An arginine in a loop of the target, an antitoxin Xre/MbcA/ParS-like toxin-binding domain-containing protein from bacteria, marks the positively charged end of an otherwise largely nonpolar site. Every structure described here is a computer prediction, and every outcome is calculated from its interface rather than measured.

Target sequence: MNDAELTQRTEQVLAQLADWQLSAEEVVSLLGLATEIKPRHLSSYFNGERALPNAPELQVRLEHISGITEALATTFPFSAQMRLMWLRRPHRRFQQRTPLAVILEEGVEGLQKVRMDVDCAYSYAIADAMAAAQQAKSSQ

Starting minibinder, 77 residues: NPEIREAKKLIRALEKNMREVERQIRITKRRIKKAGGADKEALEMQLLKLYAHYGVDQDEYDELMKDLKELEEKAAQ

In silico complex, binder last:
């Protein structure tokens, strides 16, 4: 992926995050760029003047971020507010941290944990619904 | 207590979402009664997904209710 494609992909992923209501500081941290980019300068990387740094890690992060947005949309399809609330409320599975805190504090590993958790929640729910439907047919 | 108010606000928002999912389930069941063939199969898959969404919402509701109970017990100490 060249610099222009990476910039375009980053913009596409950040557009998916409009509902997350992130500050500029949170955005640079999410992208793993907090030590490379000052938050107030982030927009200059999208007007074609500068290449985004750390391209290999950034690409990995973007894949997981996009996966989380897709999993949230699948799991909570009716309300952007529900998706935001899930992301910003404490969860017992994360020792009472918010999923956003896990992502910002643990980098790629945090992204993987949150992605797996939200993917598994829907997968278990669909499996339970399928099992219930099969039992109803068998009880006839 | 602001933590209790916030928890109750989240629970109310979730209850609203669960009522919407229940409404969609009722609509989908009625459409299944009128459908046949491939259309009926597609609607049955949609119904399965709606039950799955309701299950996720119930799990979230249970977790929020536990959090609320703990907050209320802490405030009573």
């Amino acid at each position: 992926m060249n610099d222009a494609e990476l910039t375009q992909r980053t913009e596409q992923v950040l557009a998916q995050l409009a509902d997350w209501q992130l500050s500029a500081e949170e955005v640079v941290s999410l992208l793993g760029l907090a030590t490379e980019i000052k938050p107030r300068h982030l927009s200059s990387y999208f007007n074609g003047e500068r290449a985004l740094p750390n391209a290999p890690e950034l690409q990995v992060r973007l894949e997981h971020i996009s996966g989380i947005t897709e999993a949230l949309a699948t799991t909570f399809p009716f309300s952007a507010q529900m998706r935001l609330m899930w992301l910003r409320r404490p969860h017992r599975r994360f020792q009472q941290r918010t999923p956003l805190a896990v992502i910002l504090e643990e980098g790629v590993e945090g992204l993987q944990k949150v992605r797996m958790d939200v993917d598994c929640a829907y997968s278990y729910a669909i499996a339970d619904a399928m099992a219930a439907a099969q039992q109803a047919k068998s009880s006839q | 207590n602001p933590e209790i108010r916030e928890a109750k606000k989240l629970i109310r928002a979730l209850e609203k979402n669960m009522r919407e999912v229940e409404r969609q389930i009722r609509i989908t069941k009625r459409r299944i009664k009128k459908a046949g063939g491939a259309d009926k199969e597609a609607l049955e898959m949609q119904l399965l997904k709606l039950y799955a969404h309701y299950g996720v919402d119930q799990d979230e509701y249970d977790e929020l209710m536990k959090d609320l109970k703990e907050l209320e017990e802490k405030a009573a100490q």

That arginine, Arg92, and the nearby Arg89 face the acidic Glu60, Glu63, Asp67 and Glu70 of binder helix 2. The same helix lies against the target from Thr75 to Phe78 and from Tyr122 to Met130. Binder helix 1 covers target Phe78, Met82 and Met85. All replacements are in the binder, and each round starts from, and is compared with, the best design so far.

## Round 1: Leu10

With aspartate in place of Leu10, predicted binding is far weaker. The helix 1 leucine rests against target Met85, whereas the variant has no reliable pose. A short, charged side chain probably suits this greasy surface poorly.

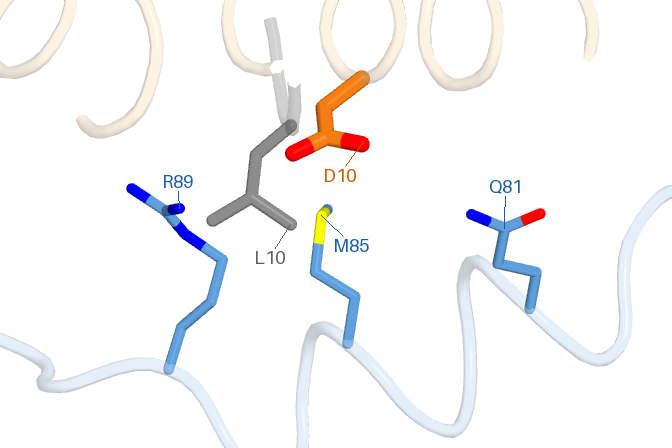
Aspartate (orange) in place of Leu10 (gray), with target Gln81, Met85 and Arg89 (blue). Only one of the repeated predictions is pictured each time, with dashes for its possible hydrogen bonds; the description keeps to bonds found in a majority of the models.

## Round 2: Ala52 and Glu70

Tyrosine in place of Ala52, with aspartate in place of Glu70, comes out behind in the prediction. The alanine sits against target Ala125 and Ile126, and the glutamate pairs with Arg92. The variant cannot be placed confidently; crowding by the ring or the acid's shorter reach could be responsible.

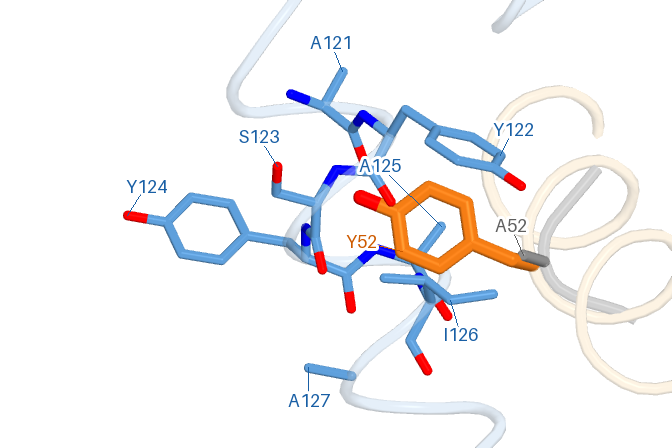
Tyrosine in place of Ala52, overlaid on the earlier pose, with target Ala121 through Ala127.

## Round 3: Leu10 and Glu60

Tyrosine in place of Leu10 and arginine in place of Glu60 are together expected to reduce affinity sharply. Leu10 meets target Met85, while Glu60 touches Phe76 and forms a salt bridge with Arg89. The new contacts are uncertain, but excess bulk and charge repulsion are both plausible causes.

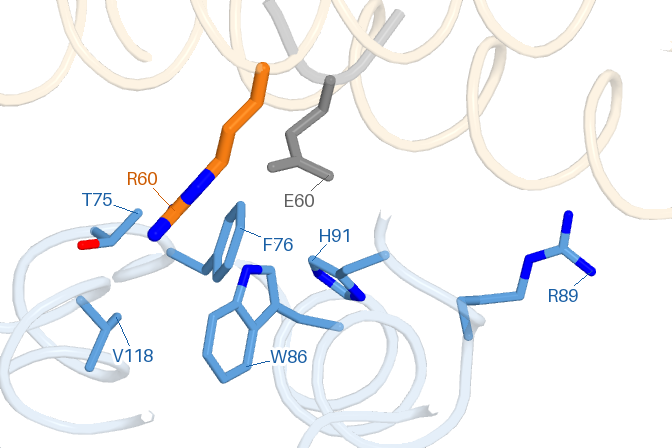
Arginine in place of Glu60, with target Phe76, Trp86 and Arg89.

## Round 4: Ala13

Computed binding goes up greatly with isoleucine in place of Ala13. The helix 1 alanine hardly reaches target Gln81, Met82 and Met85, while isoleucine settles against Gln81. The larger branched side chain likely fills unused space, and it is carried forward.

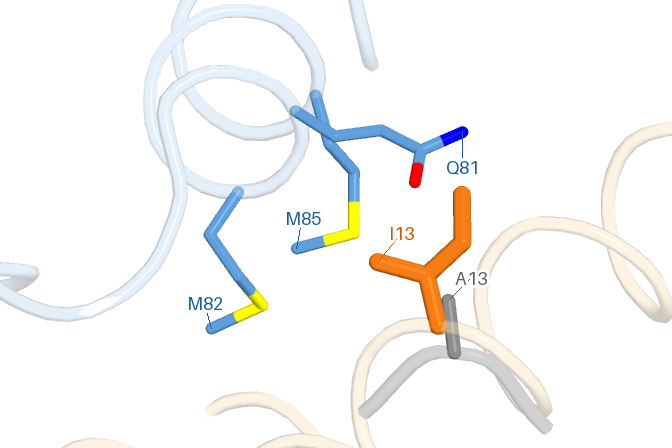
Isoleucine in place of Ala13, with target Gln81, Met82 and Met85.

## Round 5: Ala52 and Asp57

Lysine in place of Ala52, with alanine in place of Asp57, falls far behind in the prediction. Ala52 lies against target Ala125 and Ile126, and Asp57 only grazes Phe76 and Met82. No dependable pose emerges. As in round 2, position 52 may lack room, although neither round isolates it.

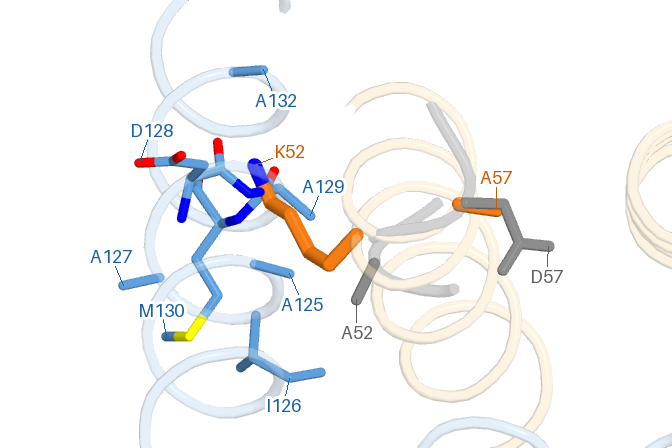
Lysine in place of Ala52 and alanine in place of Asp57, overlaid on the earlier pose, with target Ala125, Ile126 and Ala129.

## Round 6: Asn17

Aspartate in place of Asn17 makes predicted binding much weaker. Either residue contacts target Met82, and binder Glu20 and Gln24 even gain contact with Phe78, so packing does not explain the loss. Because the shapes are so similar, the likely cost is a charge partly buried beside methionine.

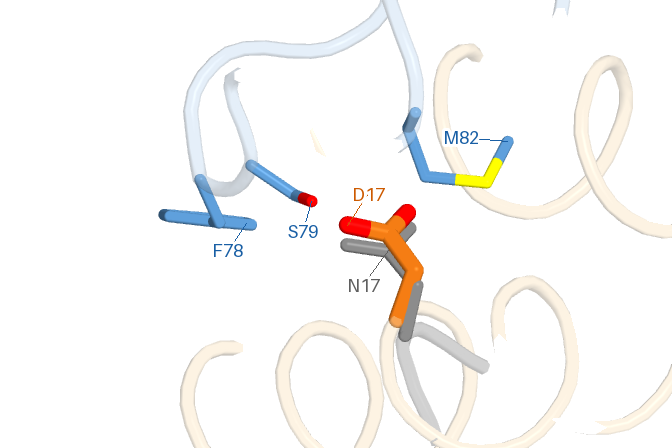
Aspartate in place of Asn17, with target Phe78, Ser79 and Met82.

## Round 7: Leu14 and Asp57

With lysine in place of Leu14 and phenylalanine in place of Asp57, computed binding drops steeply. Leu14 leans on target Met82, and Asp57 skims Phe76 and Met82. The variant's placement is unresolved; lysine may spoil a nonpolar contact, or the ring may not fit.

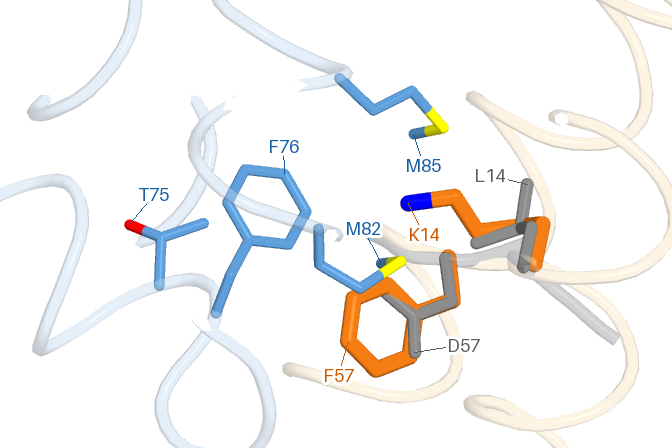
Lysine in place of Leu14 and phenylalanine in place of Asp57, overlaid on the earlier pose, with target Phe76, Met82 and Met85.

## Round 8: Val21 and Tyr51

Tyrosine in place of Val21, with methionine in place of Tyr51, is expected to reduce affinity. Position 21 still meets target Phe78, now joined by binder Glu20, and position 51 remains marginal to target Ala129. These contacts offer no clear explanation.

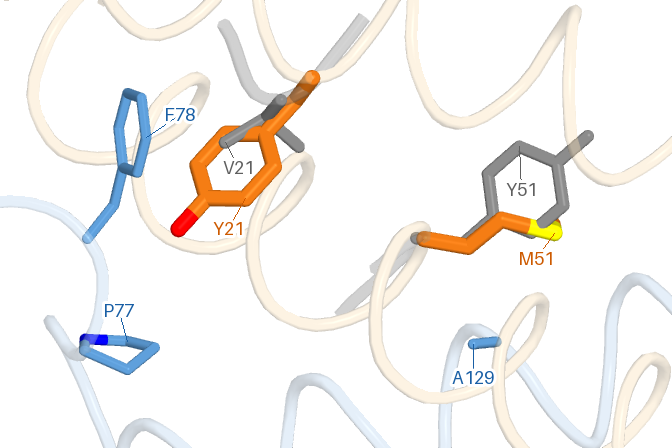
Tyrosine in place of Val21 and methionine in place of Tyr51, with target Pro77, Phe78 and Ala129.

## Round 9: Tyr51 and Glu70

Phenylalanine in place of Tyr51 and glutamine in place of Glu70 give weaker predicted binding. Either ring merely brushes target Ala129, but the salt bridge from position 70 to Arg92 becomes a hydrogen bond. Binder Glu63 also moves its salt bridge from Arg89 to Arg92, losing its packing and backbone hydrogen bond with the latter. The disturbed charge network is the likelier cause.

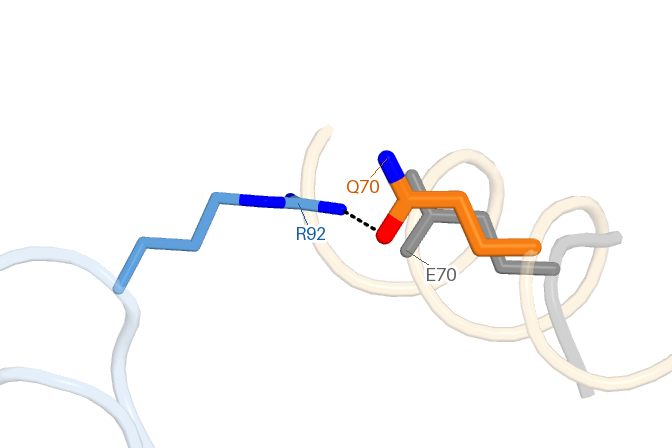
Glutamine in place of Glu70, with target Arg92.

## Round 10: Leu48 and Lys66

Isoleucine in place of Leu48, with leucine in place of Lys66, comes out ahead in the prediction. Position 48 retains target Ala129 and Met130 and adds Ala133. Leucine lies against target Arg92 as lysine does, but without the like charge. Wider packing, relieved repulsion or both may contribute, and both replacements are kept.

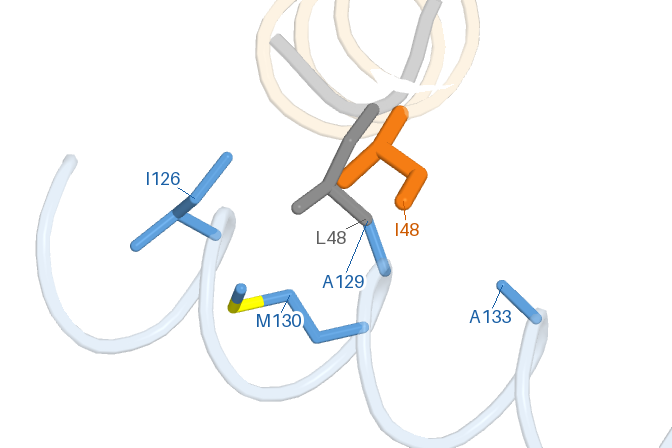
Isoleucine in place of Leu48, with target Ile126, Ala129, Met130 and Ala133.

## Round 11: Ile13 and Leu66

With serine in place of Ile13 and glutamate in place of Leu66, computed binding goes down. Serine gives up target Gln81 and finds no lasting partner. Glutamate stays against Arg92 but forms no salt bridge. Lost bulk at position 13 would fit round 4, though the effects are not separated.

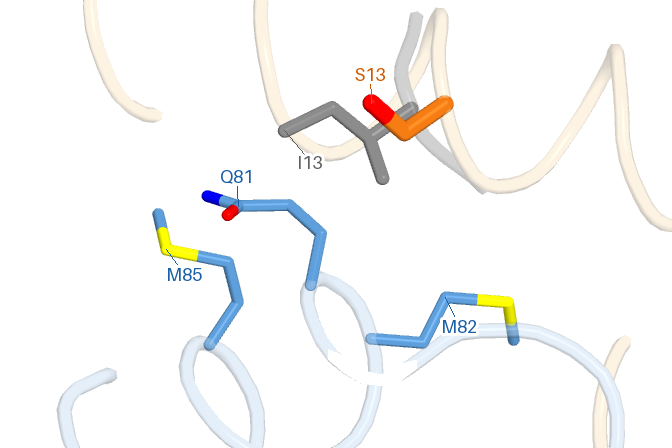
Serine in place of Ile13, with target Gln81, Met82 and Met85.

## Round 12: Tyr51

Lysine in place of Tyr51 leaves predicted binding about the same. Both side chains scarcely reach target Ala129, suggesting that this position matters little and that the accompanying replacements weigh more in rounds 8 and 9. Tyrosine stays.

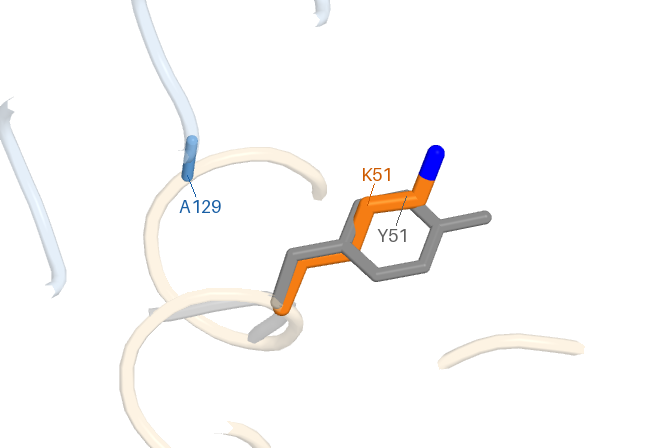
Lysine in place of Tyr51, with target Ala129.

## Round 13: Tyr51 and Glu63

Glutamate in place of Tyr51, with tryptophan in place of Glu63, is expected to reduce affinity greatly. Position 51 still only grazes target Ala129. Tryptophan remains against Arg92 but loses the hydrogen bond to its backbone and the salt bridge to Arg89, probably the main cost. Elsewhere, binder Ile13 gains target Met82, and binder His53 stops packing against Thr75.

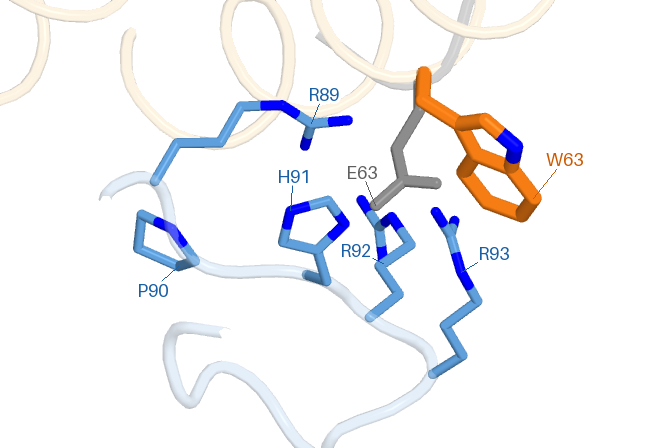
Tryptophan in place of Glu63, with target Arg89 through Arg93.

## Round 14: His53

With isoleucine in place of His53, predicted binding is stronger. The helix 2 histidine hydrogen-bonds to the backbone of target Thr75 and touches Thr75, Pro77, Phe78 and Tyr122; isoleucine keeps only Pro77. Binder Glu60 also loses Phe76, but Ile13 gains Met82 and Met85, and Glu20 gains Phe78. The replacement may let helix 1 seat more closely, and it is carried forward.

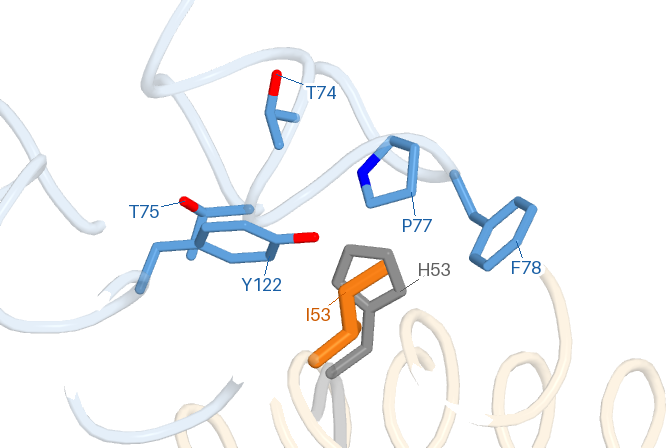
Isoleucine in place of His53, with target Thr75, Pro77, Phe78 and Tyr122.

## Round 15: Gln24

Valine in place of Gln24 comes out roughly level in the prediction. Both rest on target Phe78, which appears to tolerate either. A new salt bridge between binder Glu60 and target Arg93 brings no evident benefit, and glutamine is retained.

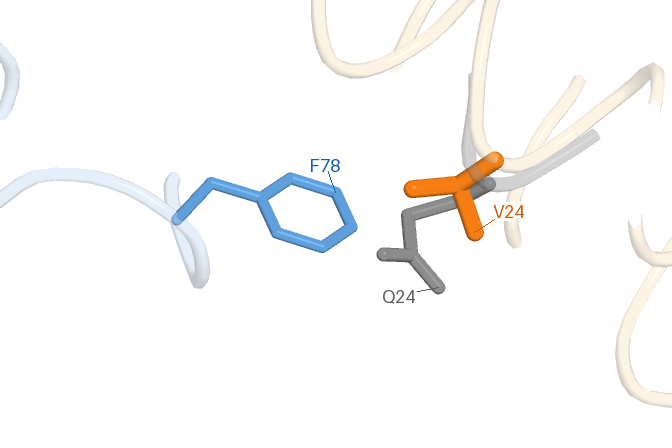
Valine in place of Gln24, with target Phe78.

## Round 16: Leu14 and Glu60

Valine in place of Leu14 and tyrosine in place of Glu60 lower computed binding. Valine keeps target Met82 and adds Met85, while tyrosine meets Met82, Met85 and His91. However, both position 60 and binder Glu63 lose their salt bridges to Arg89, and the added packing apparently fails to compensate.

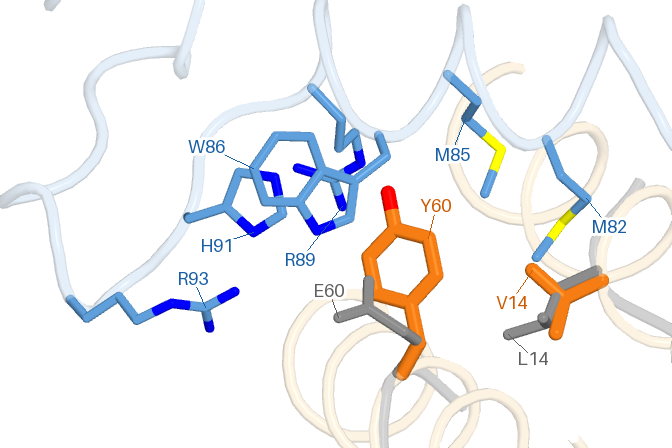
Valine in place of Leu14 and tyrosine in place of Glu60, with target Met82, Met85, Arg89 and His91.

## The final design

The best design overall carries Ile13, Ile48, Ile53 and Leu66. It comes out far ahead of the start in the prediction, with a confidently modelled interface.

Final sequence: NPEIREAKKLIRILEKNMREVERQIRITKRRIKKAGGADKEALEMQLIKLYAIYGVDQDEYDELMLDLKELEEKAAQ

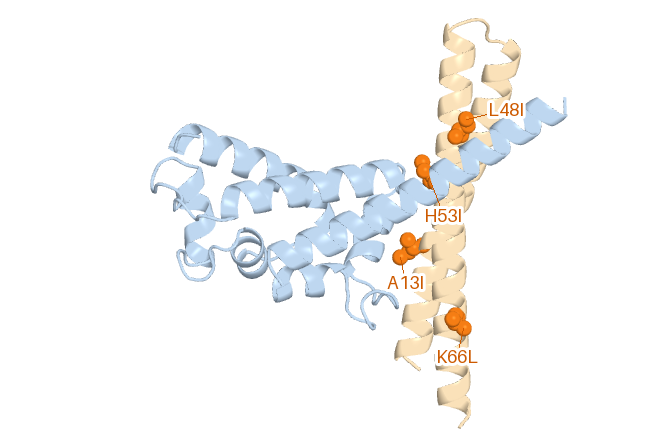
The final complex, with the target pale blue, the binder pale orange and side chains that differ from the start as orange spheres.

## What the target wants

On binder helix 1, the predictions favor aliphatic side chains at positions 10, 13 and 14 against target Gln81, Met82 and Met85, with neutral Asn17 alongside and Val21 on Phe78. On helix 2, they favor isoleucine at 53 against target Pro77, and the leading designs combine Ile48 with small Ala52 along the target helix bearing Ile126 and Met130. Positions 24 and 51 appear more tolerant.

Opposite target Arg89, Arg92 and Arg93, the predictions favor retaining acids at binder positions 60, 63, 67 and 70, with uncharged leucine at 66. They disfavor negative charge at 10 or 17, beside the target's methionines. Less certainly, since the evidence comes from paired replacements, they also disfavor bulk at 52 and trading the arginine salt bridges for aromatic packing.